Side-chain swaps in a minibinder against glutaredoxin 4

The starting design is a helical minibinder of 75 residues that lays its first two helices against glutaredoxin 4 from Buchnera aphidicola subsp. Schizaphis graminum. Every structure and outcome here is computed, and none is measured.

Target sequence: MNVIEKIERQIKDNIILIYMKGTPQSPSCGFSAQAVQALSICGEKFAYVDILENLDIRKELPRYANWPTFPQLWIKGELIGGCSIILEMLENGELKKIISNAVLNSK

Starting design: DEDEDDVMEPAFEFMASALGKEEFVKFERLFRKRNNPSAIAFIKRYAAKLARYEDEEGRRLIRRLIEILERRARQ

Folding the sequences together gives this model.
């Protein structure tokens, strides 16, 4: 399976998916740490991919997504944004709303 | 030897740190819409704030980012 097919399967198979540096338990950069903390506040389960352990994805996902940075939050196969957008959406209540709607409508 | 991918990530990270969340989100939205002329104008408008960090590598990355966006705007 090539890298693009791997990415497409990951975003299809996981309602809420964050690509990040490190893991939710041990983030490797401040941007990833803040994003995953914001996501955790929303109270729903989510999947993750540690791009430091997946260098093929690290190289190809920025091109695939037209988004050059990590973290990247994907919900129902759509890129939501990186750290700054995630934090803004947490502050204005939109992050919890989009996550709750995605979980409810995935059945 | 330095391709766009090696410039774009650290340039965005530098801008995020230098500008803060509220201002950097504005740039991100322009970039996401592929509105490269406006994204370039945004960078130039905040040039003095970006330069305050006295980071020669950051300044180099910003110059390279502008070049990349200018190239994309011609396409």
């Amino acid at each position: 399976m090539n890298v693009i097919e791997k990415i497409e399967r990951q975003i299809k198979d996981n309602i809420i998916l964050i690509y990040m540096k490190g893991t939710p338990q041990s983030p490797s950069c401040g941007f990833s740490a803040q994003a995953v903390q914001a996501l955790s506040i929303c109270g729903e389960k989510f999947a993750y991919v540690d791009i430091l352990e997946n260098l093929d994805i690290r190289k190809e996902l920025p091109r695939y997504a037209n988004w050059p940075t990590f973290p990247q939050l994907w919900i129902k196969g759509e890129l939501i944004g990186g750290c700054s957008i995630i934090l803004e959406m947490l502050e204005n209540g939109e992050l919890k709303k989009i996550i709750s709607n995605a979980v409810l409508n995935s059945k | 030897d330095e391709d766009e991918d090696d410039v774009m990530e650290p340039a965005f990270e530098f801008m995020a740190s230098a500008l803060g969340k509220e201002e950097f989100v504005k740039f991100e939205r322009l970039f996401r819409k592929r509105n490269n002329p406006s994204a370039i104008a945004f960078i130039k408008r905040y040039a003095a704030k970006l330069a305050r960090y006295e980071d020669e590598e950051g300044r180099r990355l910003i110059r390279r980012l502008i070049e990349i966006l200018e190239r994309r705007a011609r396409q």

On binder helix 1, Asp5, Glu9 and Glu13 pair with basic target residues, while Met8, Phe12 and Ala16 cover loop residues Pro68, Thr69 and Phe31 of the target. Helix 2 runs from the target helix carrying Ser84 and Ile85 across to target Trp67 and Asn66. Each variant is made from, and compared with, the best design so far, called the template.

The first swap is binder Glu9 to Asp. The glutamate forms salt bridges with target Lys21 and Arg58 and rests against Thr69. Predicted engagement is greatly reduced relative to the template. The variant cannot be placed reliably, so its contacts are unknown. A side chain one methylene shorter may leave the carboxylate out of reach of its partners.

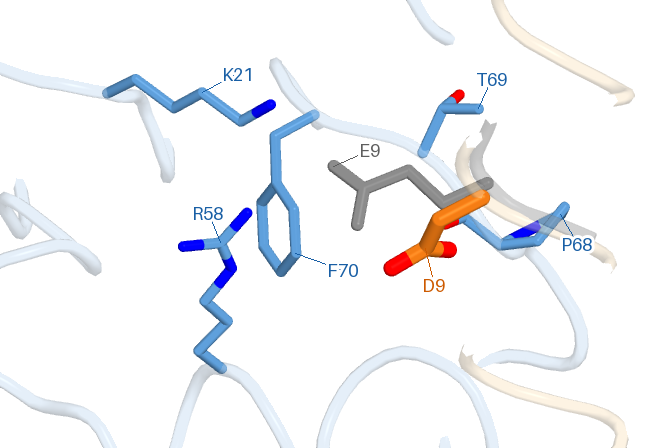
Binder Glu9 to Asp, overlaid on the template's pose near target Lys21, Arg58 and Thr69, with the old side chain gray, the new one orange and target residues blue. The close-ups each come from a single predicted structure, whose polar contacts are dashed; the text counts only contacts that most of the models share.

Binder Glu13 to Met replaces a helix 1 residue that pairs with target Lys21 and touches target Phe31. Engagement is predicted to fade sharply. Methionine keeps the Phe31 contact but forms no salt bridge, which suggests that nonpolar contact cannot stand in for negative charge here.

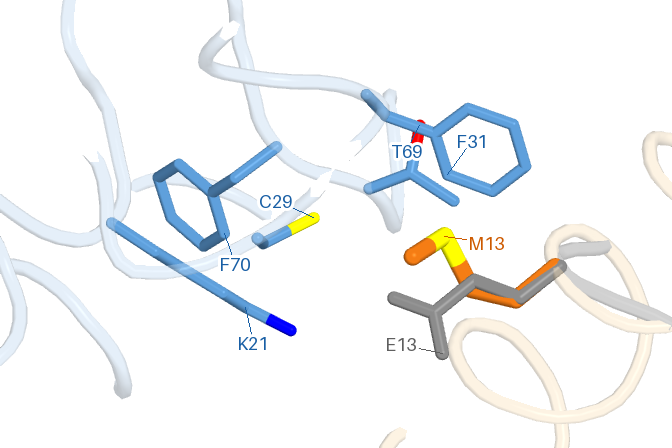
Binder Glu13 to Met, with target Lys21, Cys29 and Phe31.

Binder Glu13 to Asp changes the same residue beside target Lys21 and Phe31. This variant is expected to associate about as readily as the template, which is kept. Aspartate touches Phe31 without the direct bridge to Lys21, and binder Asp3 gains a salt bridge to target Arg63. A negative charge near the lysine may be enough, or the new bridge may compensate.

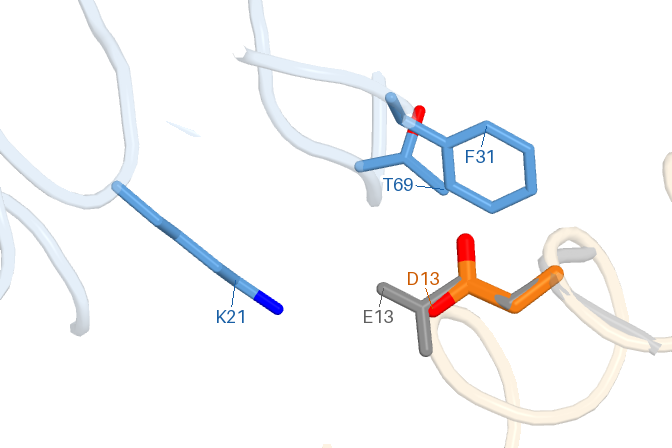
Binder Glu13 to Asp, with target Lys21, Phe31 and Thr69.

Binder Arg34 to Met alters a loop residue just past helix 2 that leans on target Asn66. The computed outcome is no real change in binding, and the swap is not kept. Methionine makes no lasting contact, while a few contacts shift along both helices. The arginine's touch on Asn66 appears dispensable.

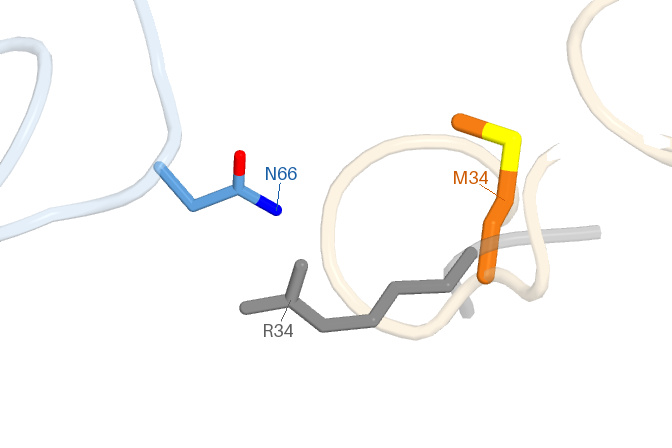
Binder Arg34 to Met, with target Asn66.

Binder Phe31 to Trp is on helix 2, where the phenyl ring lies against target Asn66 and Pro68. Predicted engagement improves, and this variant becomes the template. Tryptophan hydrogen-bonds to the Asn66 backbone and lies against Asn66 and Trp67, while binder Val25 gains contact with target Glu88. The indole offers a broader face and an NH donor that phenylalanine lacks, which probably suits a loop with an available backbone carbonyl.

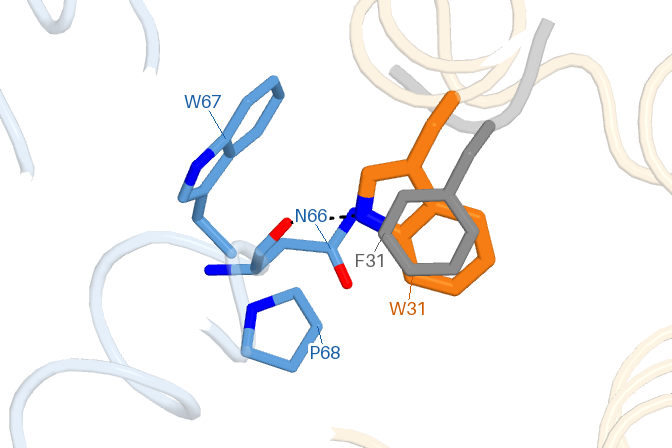
Binder Phe31 to Trp, with target Asn66, Trp67 and Pro68.

With Trp31 carried forward, binder Phe12 to Trp changes the helix 1 ring that covers target Pro68 and Thr69. Modelled engagement fades. Tryptophan touches the same residues, but binder Ala16 loses target Phe31. The larger ring may lift the next turn of the helix off the surface.

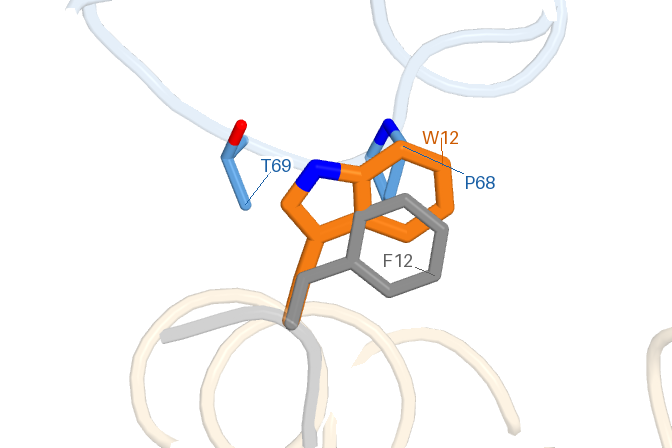
Binder Phe12 to Trp, with target Pro68 and Thr69.

Binder Asp5 to Phe, early in helix 1, replaces a residue that lies against target Arg63 and forms a salt bridge with it. The variant is predicted to associate more readily and becomes the template, now carrying Phe5 and Trp31. The new ring contacts target Pro62, Arg63, Asn66 and Pro68. Binder Trp31 also reaches Pro68, and binder Arg72, on helix 4, hydrogen-bonds to Asn66. Proline rings and the arginine's aliphatic stem make a good bed for an aromatic group, and covering them seems worth more than the ion pair.

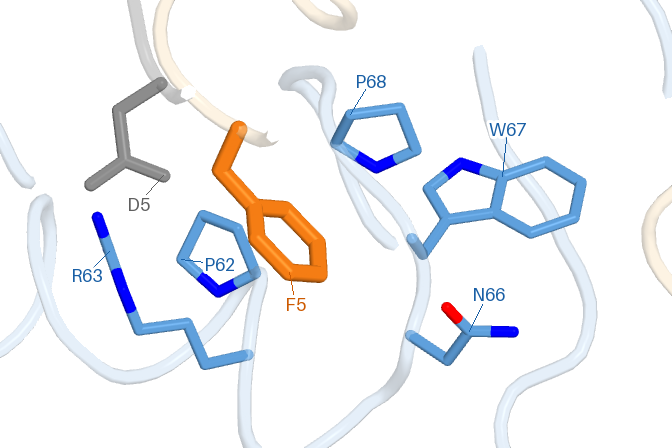
Binder Asp5 to Phe, with target Pro62, Arg63, Asn66 and Pro68.

Binder Ala16 to His is farther along helix 1, where the methyl group touches target Phe31. The predicted outcome is a loss of binding. Histidine keeps that contact, reaches target Cys83 and hydrogen-bonds to Ser84, and binder Arg32 gains contact with target Trp67. The added contacts do not explain the loss, though crowding or partly burying a polar ring could carry a cost.

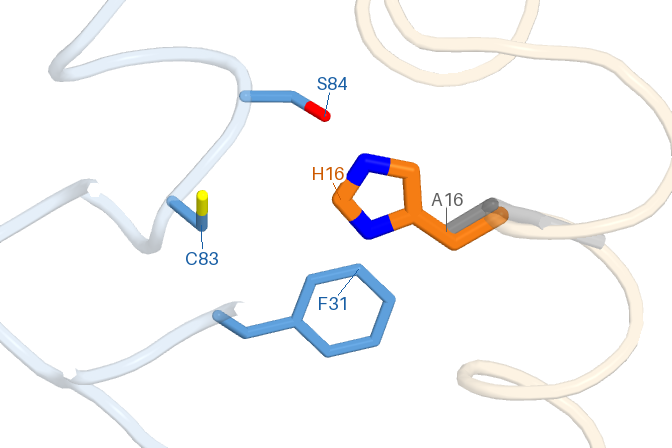
Binder Ala16 to His, with target Phe31, Cys83 and Ser84.

Binder Phe5 to Thr exchanges the ring lying across target Pro62, Arg63, Asn66 and Pro68 for a small branched side chain. Computed engagement falls far below the template's. Threonine touches only Pro62, and binder Arg72 loses its hydrogen bond to Asn66. A new salt bridge from binder Asp3 to target Lys59 does not make up the difference. This fits the idea that position 5 contributes by covering the patch broadly.

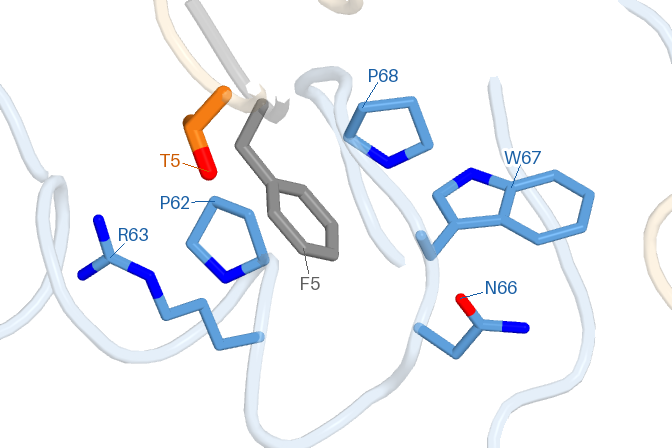
Binder Phe5 to Thr, with target Pro62, Arg63, Asn66 and Pro68.

Binder Glu9 to Ala replaces the partner of target Lys21 and Arg58, which in this template also touches Pro68 and Thr69. Engagement is expected to fade steeply. Alanine retains only the Pro68 contact. Binder Asp3 and Asp6 now pair with target Lys59, but charge pairs at the edge of the site apparently cannot replace those made by Glu9.

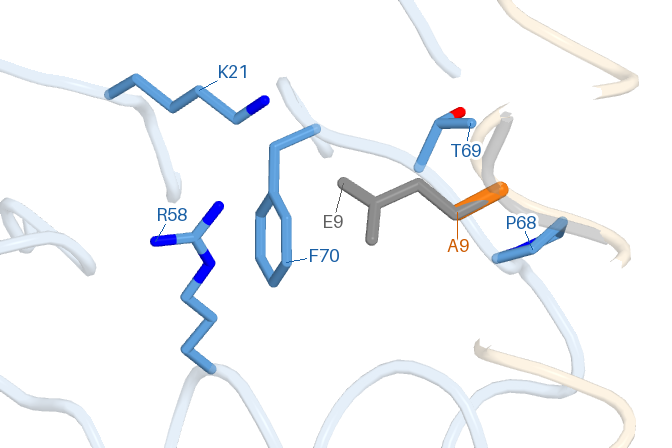
Binder Glu9 to Ala, with target Lys21, Arg58, Pro68 and Thr69.

Binder Asp6 to Trp changes a helix 1 residue with no persistent target contact. The variant is predicted to associate less readily than the template. Tryptophan finds no steady partner either. Binder Phe12 and Phe24 gain contact with target Trp67, and binder Glu13 with target Thr69, but binder Phe5 leaves target Pro62 and Arg63, and binder Asp3 loses its bridge to Arg63. The bulky neighbour may unsettle the start of the helix.

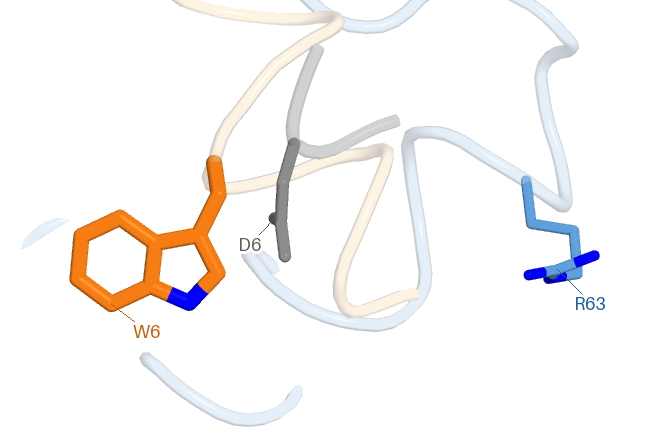
Binder Asp6 to Trp, with target Arg63.

Binder Lys21 to Ala is on helix 2, where the lysine runs along target Ser84 and Leu87 and pairs with Glu91. The modelled outcome is no real change in binding, and the template stays. Alanine touches only Ser84. The lost salt bridge is probably exposed to water, where ion pairs tend to add little.

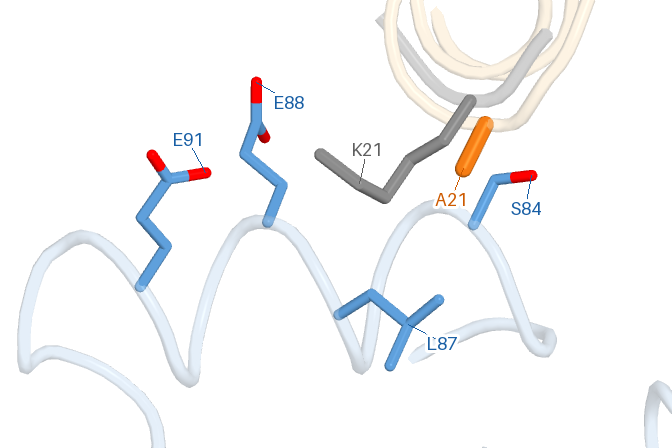
Binder Lys21 to Ala, with target Ser84, Leu87 and Glu91.

Binder Phe12 to Tyr adds a hydroxyl to the ring over target Pro68 and Thr69. Predicted engagement is greatly reduced. Tyrosine keeps those contacts and adds target Trp67, and binder Asp3 and Asp6 pair with target Lys59, but binder Trp31 loses Pro68. The hydroxyl may be poorly accommodated in a snug, largely nonpolar space, disturbing Trp31 as well.

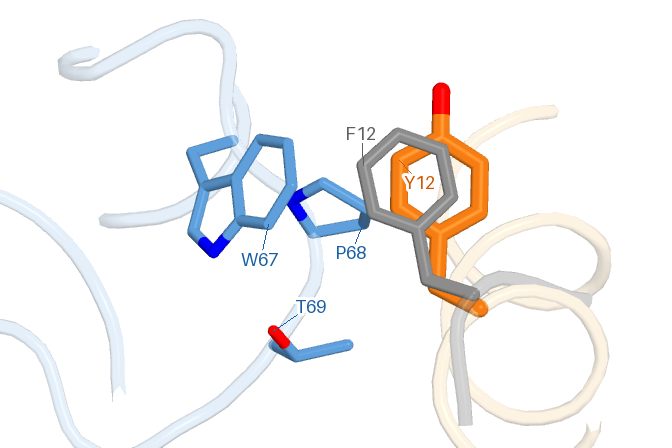
Binder Phe12 to Tyr, with target Trp67, Pro68 and Thr69.

Binder Glu9 to Gln puts an amide in place of the carboxylate that pairs with target Lys21 and Arg58. Engagement is predicted to weaken greatly. Glutamine touches target Pro68 and hydrogen-bonds to its backbone, but the salt bridges are gone. Since its length is nearly that of glutamate, the missing charge is the likely cause.

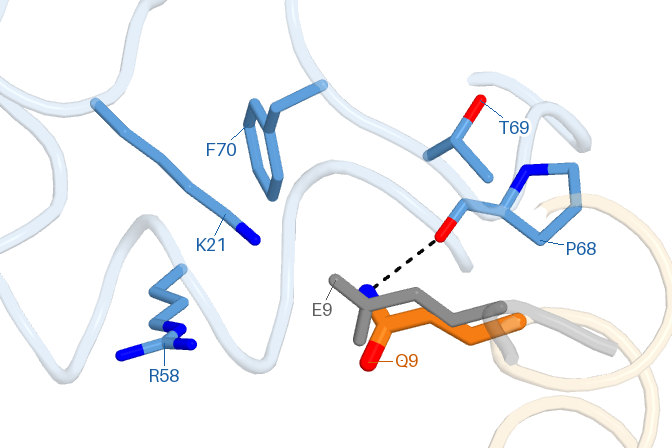
Binder Glu9 to Gln, with target Lys21, Arg58 and Pro68.

Binder Phe12 to Met sets a flexible chain where the ring meets target Pro68 and Thr69. This variant is expected to associate about as readily as the template, so Phe12 stays. Methionine touches only Pro68. Binder Glu28 gains contact with target Ser84 and a hydrogen bond to the Ile85 backbone, binder Arg32 reaches target Trp67, and binder Trp31 loses its packing against target Asn66. Taken with the tryptophan and tyrosine results, this suggests that position 12 needs a nonpolar group of moderate size, aromatic or not.

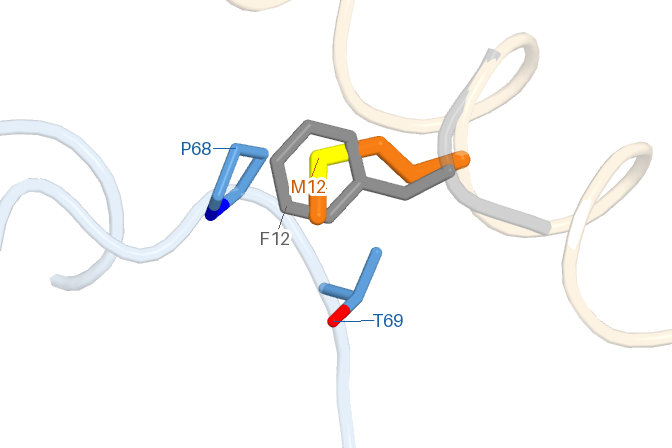
Binder Phe12 to Met, with target Pro68 and Thr69.

Binder Glu28 to Asp shortens a helix 2 residue lying against target Trp67 and Ile85. The computed outcome is a large loss of binding. Aspartate touches the same residues, and binder Phe12 and Phe24 gain Trp67 while binder Trp31 loses target Pro68. These shifts do not readily explain so large a drop. The shorter chain may hold its charge too near nonpolar surface, and aspartate is also less suited to a helix.

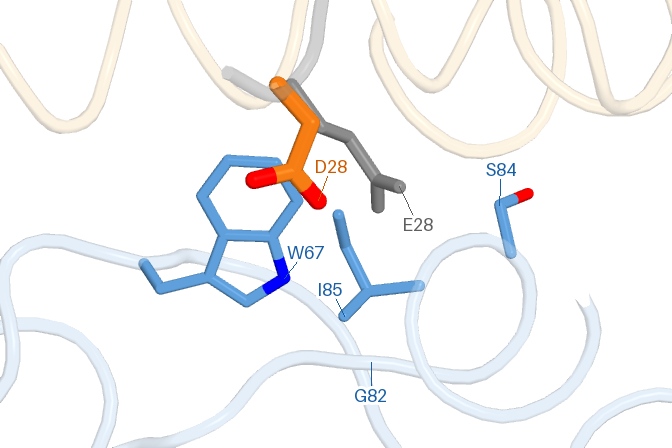
Binder Glu28 to Asp, with target Trp67, Gly82, Ser84 and Ile85.

Binder Glu13 to Val returns to the residue that pairs with target Lys21 and touches target Phe31. Predicted engagement is reduced relative to the template. Valine only grazes Phe31, binder Ala16 loses contact with that ring, and binder Glu9 loses its bridge to target Arg58. As with methionine, removing the negative charge is a plausible cause, here with some loosening along helix 1.

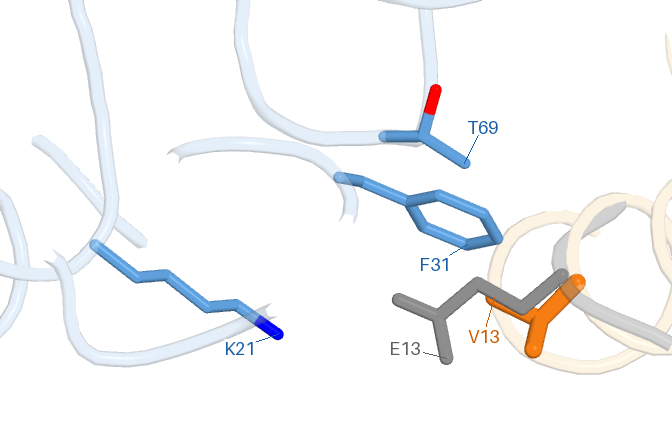
Binder Glu13 to Val, with target Lys21, Phe31 and Thr69.

The best design overall carries the binder swaps Phe31 to Trp and Asp5 to Phe. It is predicted to bind far better than the starting design, and its interface is modelled with confidence.

Final design: DEDEFDVMEPAFEFMASALGKEEFVKFERLWRKRNNPSAIAFIKRYAAKLARYEDEEGRRLIRRLIEILERRARQ

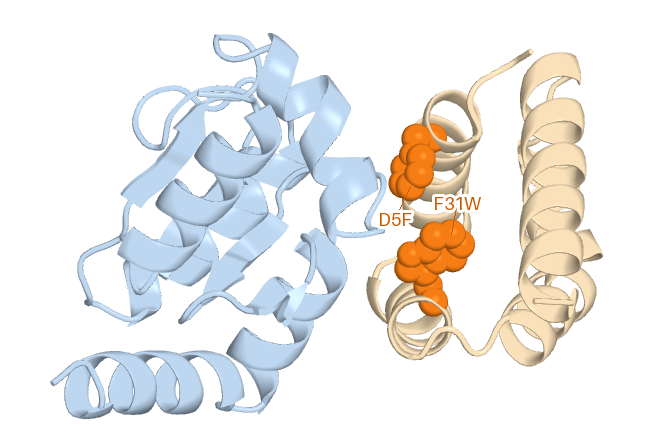
The final complex, with the target pale blue, the binder pale orange and the changed binder side chains, Phe5 and Trp31, as orange spheres.

The predictions favor a binder that covers the target stretch from Pro62 to Thr69 with well-fitted hydrophobic groups. On the binder, that means phenylalanine at position 5, tryptophan at 31 to hydrogen-bond to the target Asn66 backbone, and phenylalanine or methionine at 12. They also favor negative charge facing target Lys21 and Arg58. Binder position 9 appears to need both the charge and the reach of glutamate, whereas 13 accepts either acid. Glutamate is strongly preferred to aspartate at binder position 28, against target Trp67 and Ile85.

Binder Lys21 and Arg34 seem less important, each tolerating the one swap tried. The changes to the binder that the predictions disfavor are neutral residues at 9 or 13, shorter acids at 9 or 28, threonine at 5, tyrosine or tryptophan at 12, histidine in place of the small Ala16, and tryptophan at 6, where it has no steady partner on the target.